# Mutational analysis of a minibinder against a DUF336-domain protein

The target is a DUF336-domain-containing protein from Saccharomycetales.

Target sequence: MSNAFFSYSLEEIDHYESDKIALPHFDSSIAWQIGLYAHKLAQGYDKPMLIDISLSNGQVLFHAPSKNGIVLDNEHWVTRKKNTAFRFGKSSFYMGRKMAMKQMSAEKALFVDSKEYAFHGGSVPIKISGTDQICGALTVSGLAQIDDHLFVLQVLKDTRHSLIK

Starting minibinder sequence: NKKVAKKIVKKARRKFRKKFSKLSKKEFDKKFKKVAKGYKERVEDFSEDGYSAKKILRIIKKGIDAYAAGPVDEEDYY

Every structure and outcome described here reflects how a computational prediction sees the interface, and none is a laboratory measurement.

(1) The first design carries Y77A and is compared with the reference, the best design so far, which here is the starting sequence. Binder Tyr77, in the C-terminal loop, rests against the target's Lys47 and Leu143. Computed binding stays about level. Ala77 lies instead by target Trp77 and His120 and forms a backbone hydrogen bond with Gln145, while binder Tyr78 loses one with target Leu143. The tail seems able to compensate by rearranging, and the reference is unchanged.

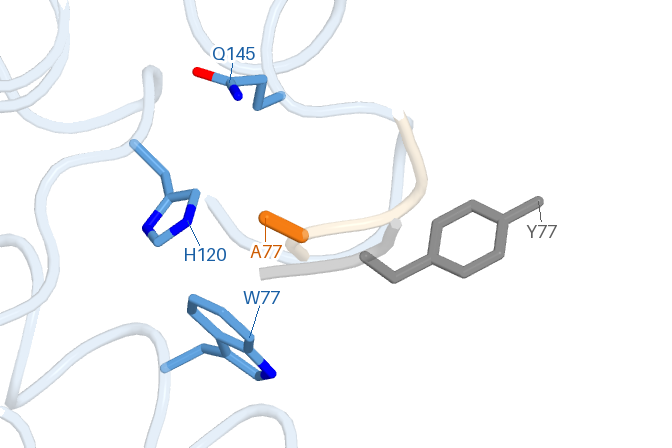
Y77A near target Trp77, His120 and Gln145, with the old binder laid onto the new pose, the old side chain in gray, the new one in orange and target residues in blue. Each close-up shows one of several predicted models, with close polar atoms joined by dashes; the text counts only contacts that most of the models share.

(2) Y77T replaces the same tyrosine, and its packing against target Lys47 and Leu143, with a small branched side chain. Again there is no appreciable change in computed binding. Thr77 meets target Gly142 and Leu143. Since alanine and threonine both serve, the ring appears dispensable in this background, although the reference retains it.

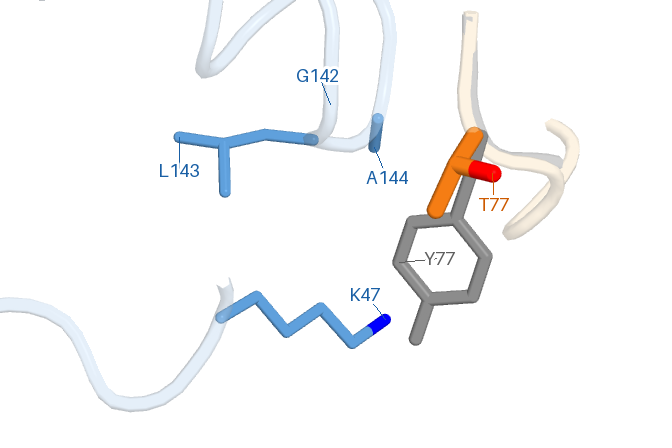
Y77T with target Lys47, Gly142, Leu143 and Ala144.

(3) V35L lengthens a side chain in the binder's second helix that only grazes target Ala4 and Ser7. Computed binding goes up, and this design becomes the reference. Leu35 sits against Ala4, probably because the extra carbon lets it reach that small nonpolar residue. Nearby, binder Tyr39 gains a hydrogen bond to target Ser7, while binder Arg42 loses its bonds to that serine and settles against target Tyr16.

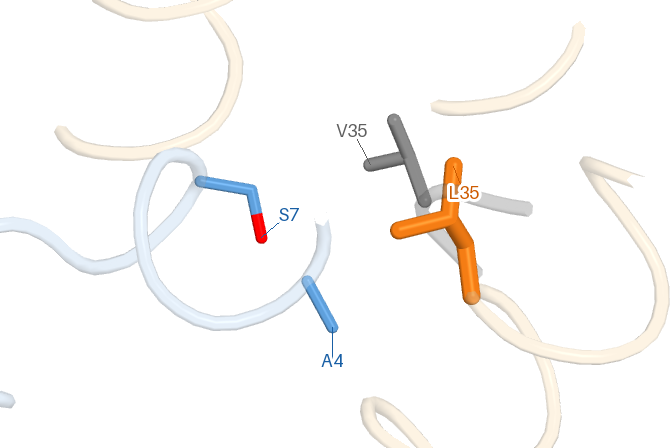
V35L with target Ala4 and Ser7.

(4) D45H alters a second-helix aspartate that hydrogen bonds to target Tyr16. Computed binding goes down, so the mutation is dropped. His45 bonds to target His15 and leans on Tyr16, but binder Leu35 and Arg42 lose their packing against target Ala4 and Tyr16, respectively. The bulkier ring may disturb the seating of the helix more than its own contacts repay.

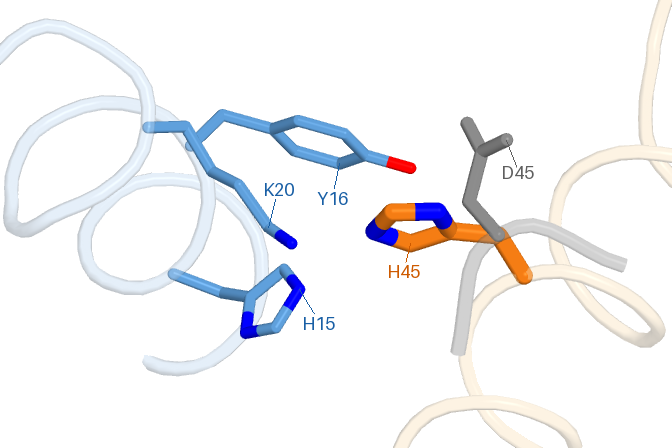
D45H with target His15, Tyr16 and Lys20.

(5) D45H/Y78Q combines that substitution with one at the binder's last residue. In the reference, Asp45 bonds to target Tyr16, and Tyr78 lightly contacts target His120 and Gln145. Computed binding goes down sharply, and neither mutation is kept. His45 behaves as before, and Gln78 makes a backbone hydrogen bond to target Lys81. The fall exceeds that of D45H alone, suggesting that the terminal ring contributes more than its light contacts imply.

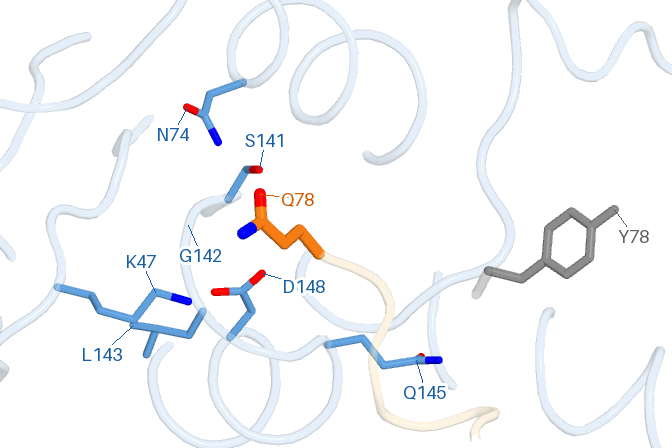
Y78Q, with the old binder laid onto the new pose, near target Lys47, Asn74, Ser141, Gly142, Leu143, Gln145 and Asp148.

(6) K31T shortens a second-helix lysine that just reaches target Asn3. The result is a fall in computed binding, and lysine stays. Thr31 has no consistent partner, and the binder's Tyr39 and Ile60 lose contact with target Ser7 and Glu12, respectively, although binder Arg42 regains its bonds to Ser7. Threonine branches close to the backbone and suits helices less well than lysine, which may unsettle this segment.

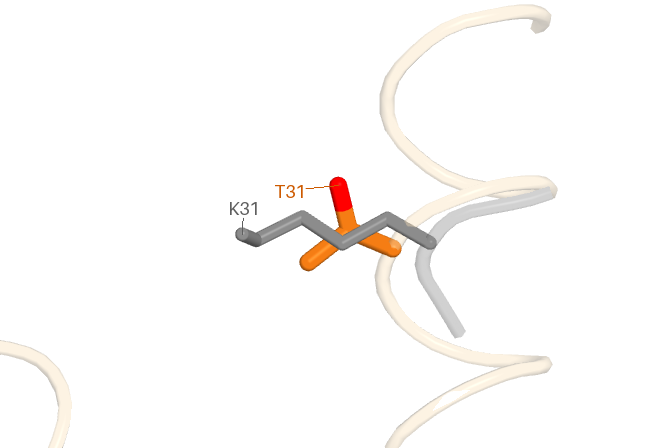
K31T, with the old binder laid onto the new pose and no target residue close enough to draw.

(7) G38S/G70V adds side chains at two binder glycines, in the second helix and the C-terminal loop, neither of which has a lasting contact with the target. Computed binding goes up substantially, and both mutations enter the reference. Ser38 brushes target Ala4 and Tyr8, and Val70 brushes Arg97 and Ala100. Binder Arg42 also recovers a hydrogen bond to target Ser7. Replacing glycines may stiffen the backbone and fill small gaps, but the gain cannot be assigned to either mutation alone.

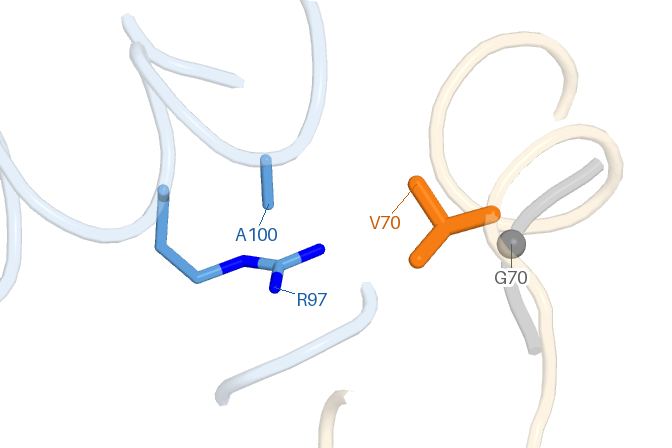
G70V with target Arg97 and Ala100.

(8) F46D puts a carboxylate in place of the second-helix phenylalanine that lies against target Glu12 and His15. Computed binding goes down steeply, and the prediction no longer places the binder with confidence. The likely causes are the loss of a broad nonpolar surface and the arrival of a negative charge beside Glu12. The reference keeps Phe46.

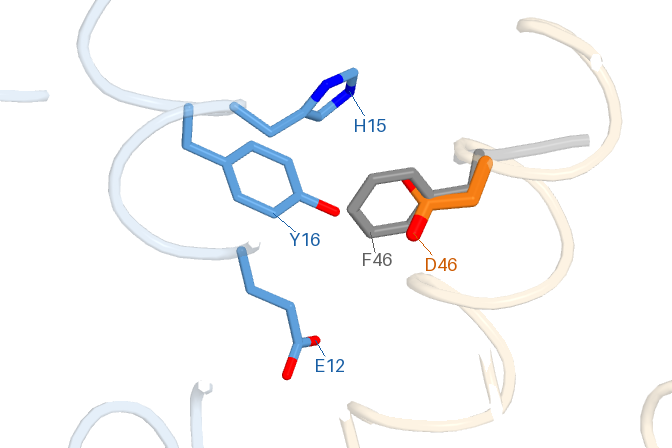
F46D, laid onto the earlier design's pose, with target Glu12, His15 and Tyr16.

(9) S38A removes the hydroxyl from binder Ser38, which skims target Ala4 and Tyr8. A large drop in computed binding follows, and serine is retained. Ala38 still grazes Ala4 but no longer reaches Tyr8. The hydroxyl evidently matters in this background, though so small a change in contacts does not explain the size of the effect.

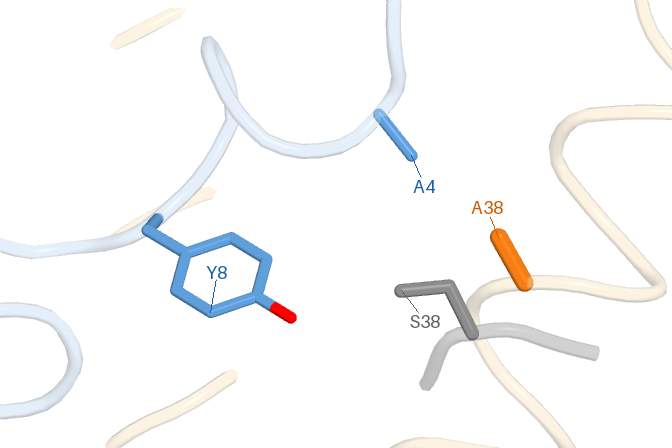
S38A with target Ala4 and Tyr8.

(10) K34P introduces proline into the second helix, where binder Lys34 makes glancing contact with target Met1. Computed binding is essentially unmoved, as is the reference. Pro34 keeps the same faint contact. Proline usually disrupts helices because it lacks a backbone amide hydrogen, yet the prediction shows no clear penalty here.

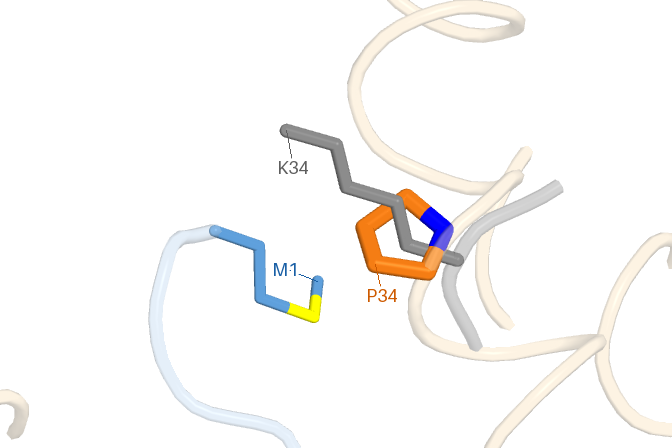
K34P with target Met1.

(11) L35D/R42L changes two second-helix residues. Leu35 rests on target Ala4, while Arg42 hydrogen bonds to Ser7, forms a salt bridge with Glu12 and lies along Tyr8 and Tyr16. Computed binding goes down heavily, with no reliable placement of the binder, and the pair is discarded. Aspartate presumably suits the nonpolar contact poorly, and leucine cannot supply arginine's polar bonds, but their separate costs are unknown.

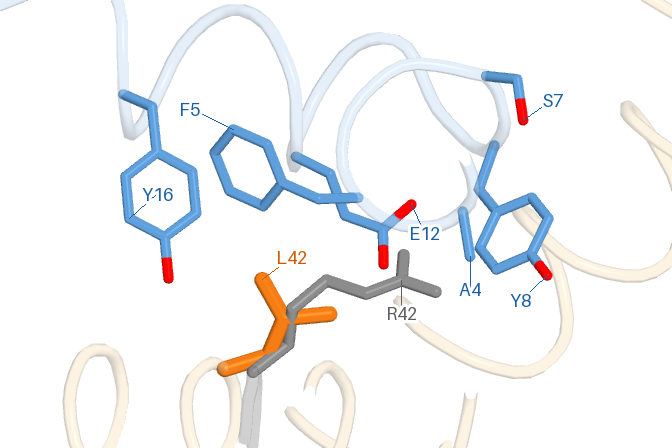
R42L with target Ala4, Phe5, Ser7, Tyr8, Glu12 and Tyr16.

(12) K34F tries an aromatic ring in place of binder Lys34, at the fringe of target Met1. Computed binding holds steady, so the reference stands. Phe34 makes only a marginal contact with target Ser2. With lysine, proline and phenylalanine faring alike, this position appears peripheral to the interface.

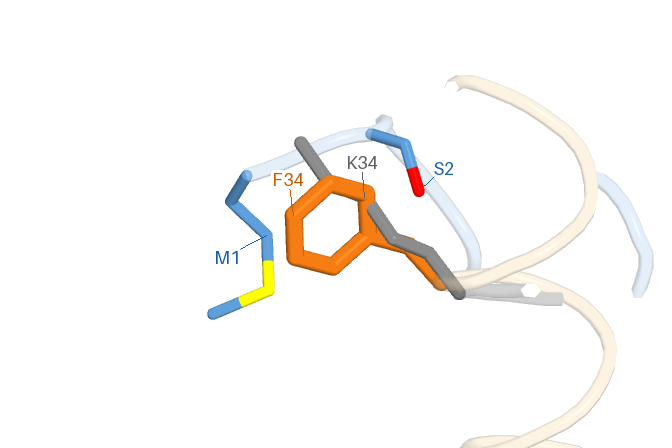
K34F with target Met1 and Ser2.

(13) E75Q neutralizes a glutamate in the binder's C-terminal loop that lies against target Phe6. Computed binding goes up, making this the new reference. The pose shifts, leaving Gln75 in light contact with target Ala144 and Gln145. Binder Val72 now covers target Phe6, Phe28 meets target Met1, and Tyr67 bonds to the backbone of target Ser2. The benefit probably comes from this rearrangement, which puts a nonpolar side chain on Phe6 in place of a charged one.

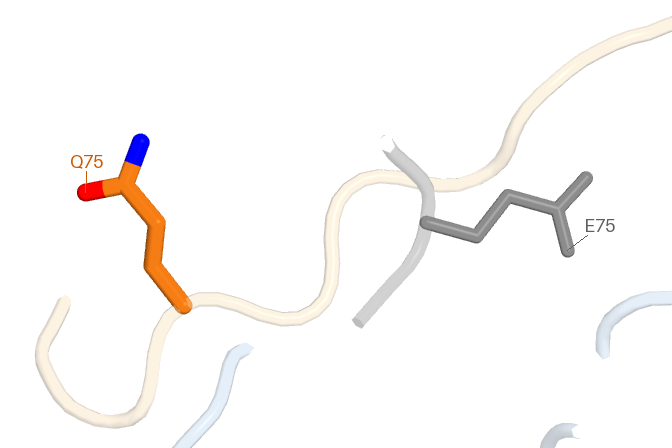
E75Q, with the old binder laid onto the new pose and no target residue near enough to show.

(14) I64D places a charge in the third helix, where binder Ile64 only brushes target Ser7. Computed binding goes down markedly, and the mutation is rejected. Asp64 brushes the same serine, but binder Phe20, Phe28 and Lys31 all lose target Met1, while the backbone at binder Ala66 and Val70 bonds to target Arg97. Isoleucine may support the binder's own helical packing, which would explain such distant effects.

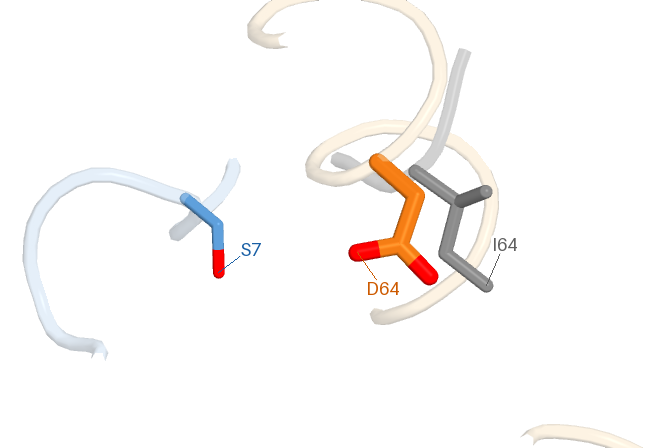
I64D with target Ser7.

(15) F28I exchanges the second-helix ring that contacts target Met1 for a smaller, branched side chain. This time computed binding goes down, and Phe28 is retained. Ile28 finds no stable partner on the target, and binder Phe20 and Lys31 also part from Met1. Hydrophobicity alone seems insufficient, perhaps because the flexible methionine needs the reach and flat face of a ring.

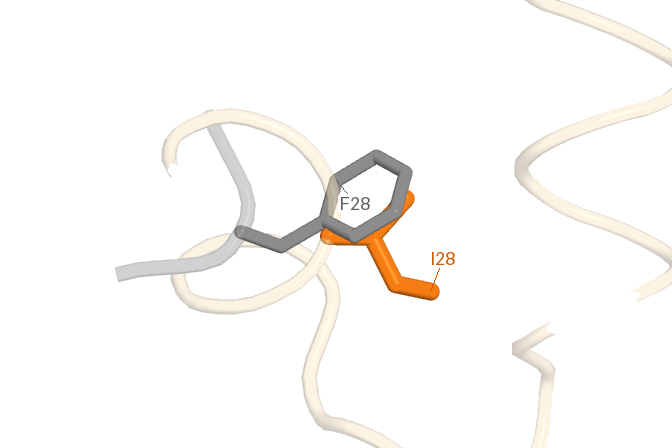
F28I, with the old binder laid onto the new pose and no target residue within drawing range.

(16) Y67S trims a third-helix tyrosine that lies against target Phe6 and Ser7 and hydrogen bonds to the backbone of Ser2. Computed binding goes down, leaving the reference as it is. Ser67 still touches Ser7 and bonds to the backbone of Phe6, but it loses the Ser2 bond and the packing against Phe6. A replacement hydrogen bond apparently cannot make up for the ring and its reach.

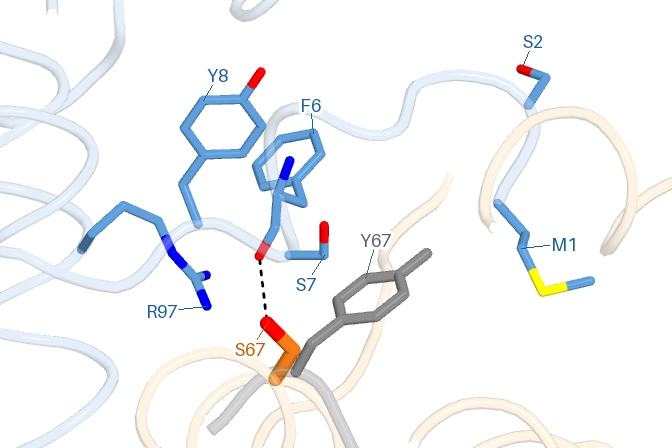
Y67S with target Met1, Ser2, Phe6, Ser7, Tyr8 and Arg97.

(17) E74Q removes the charge from a glutamate in the binder's C-terminal loop that hydrogen bonds to target Ser2. Computed binding goes down a long way, and glutamate stays. Gln74 holds no regular contact, and target Met1 is released by binder Phe20, Phe28 and Lys31. A carboxylate is a stronger hydrogen-bond acceptor than an amide, and may be what secures the target's N-terminus. The substitution that helps at position 75 thus has the opposite effect one residue away.

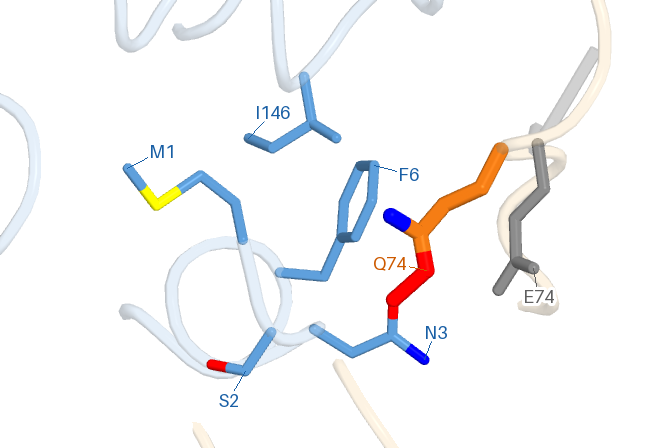
E74Q with target Met1, Ser2, Asn3, Phe6 and Ile146.

(18) F46Q places a neutral polar side chain where binder Phe46 covers target Glu12 and His15. The fall in computed binding is large, and the mutation is not adopted. Gln46 hydrogen bonds to Glu12 but gives up the packing against both residues, and the contacts with target Met1 are lost as well. Because glutamine and aspartate both fare badly, the missing ring is a likelier common cause than charge repulsion.

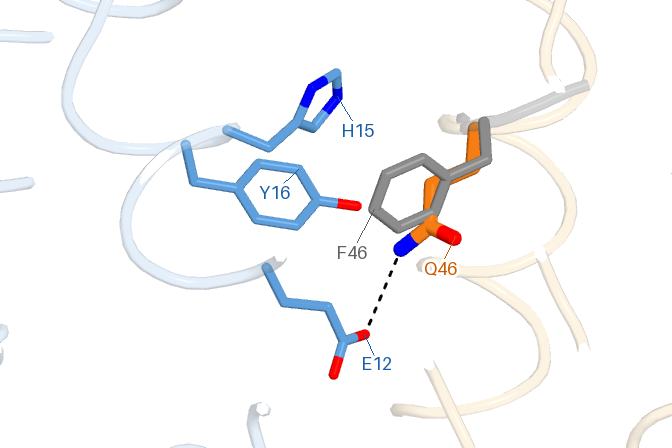
F46Q with target Glu12, His15 and Tyr16.

The best design overall is design 13, which carries V35L/G38S/G70V/E75Q. Its computed binding is far above that of the starting sequence, and its interface is predicted with confidence.

Final sequence: NKKVAKKIVKKARRKFRKKFSKLSKKEFDKKFKKLAKSYKERVEDFSEDGYSAKKILRIIKKGIDAYAAVPVDEQDYY

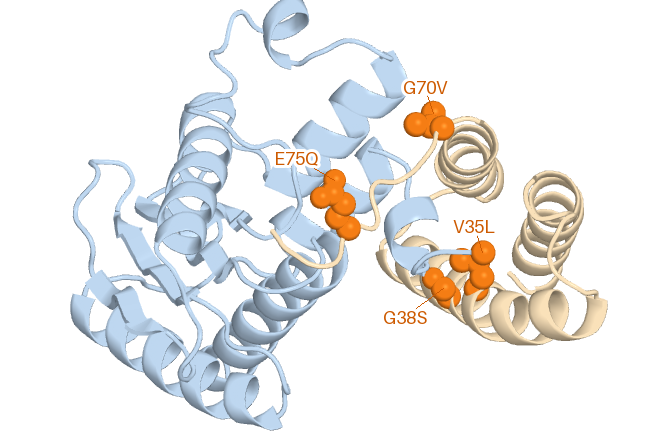
The whole final complex, with the target in pale blue, the binder in pale orange and the side chains that differ from the start as orange spheres.

The predictions favor a binder that grips the target's N-terminal region with its second and third helices. Around target Glu12, His15 and Tyr16, they favor an aromatic ring at binder position 46 and aspartate over histidine at 45. Arg42 links target Ser7 to Glu12, although it is tested only in a double mutation. Beside target Ala4, leucine is preferred to valine at binder position 35, and serine to alanine at 38. Target Met1, Ser2 and Phe6 are best served by the binder's Phe28, Lys31, Tyr67 and an acidic Glu74, with neutral glutamine at 75. Val70, introduced together with Ser38, rests on target Ala100, and Tyr78 appears worth keeping near target Trp77 and His120.

Binder position 34 tolerates varied side chains, as does 77 in the starting background. The predictions disfavor polar replacements for Phe46, a charge in place of Ile64, smaller side chains at 28, 31 and 67, neutralizing Glu74, and changing Leu35 and Arg42 together to aspartate and leucine. They also caution against judging a residue by its contacts alone, since Ser38 and Ile64 scarcely meet the target, yet the substitution tried at each costs a great deal of computed binding.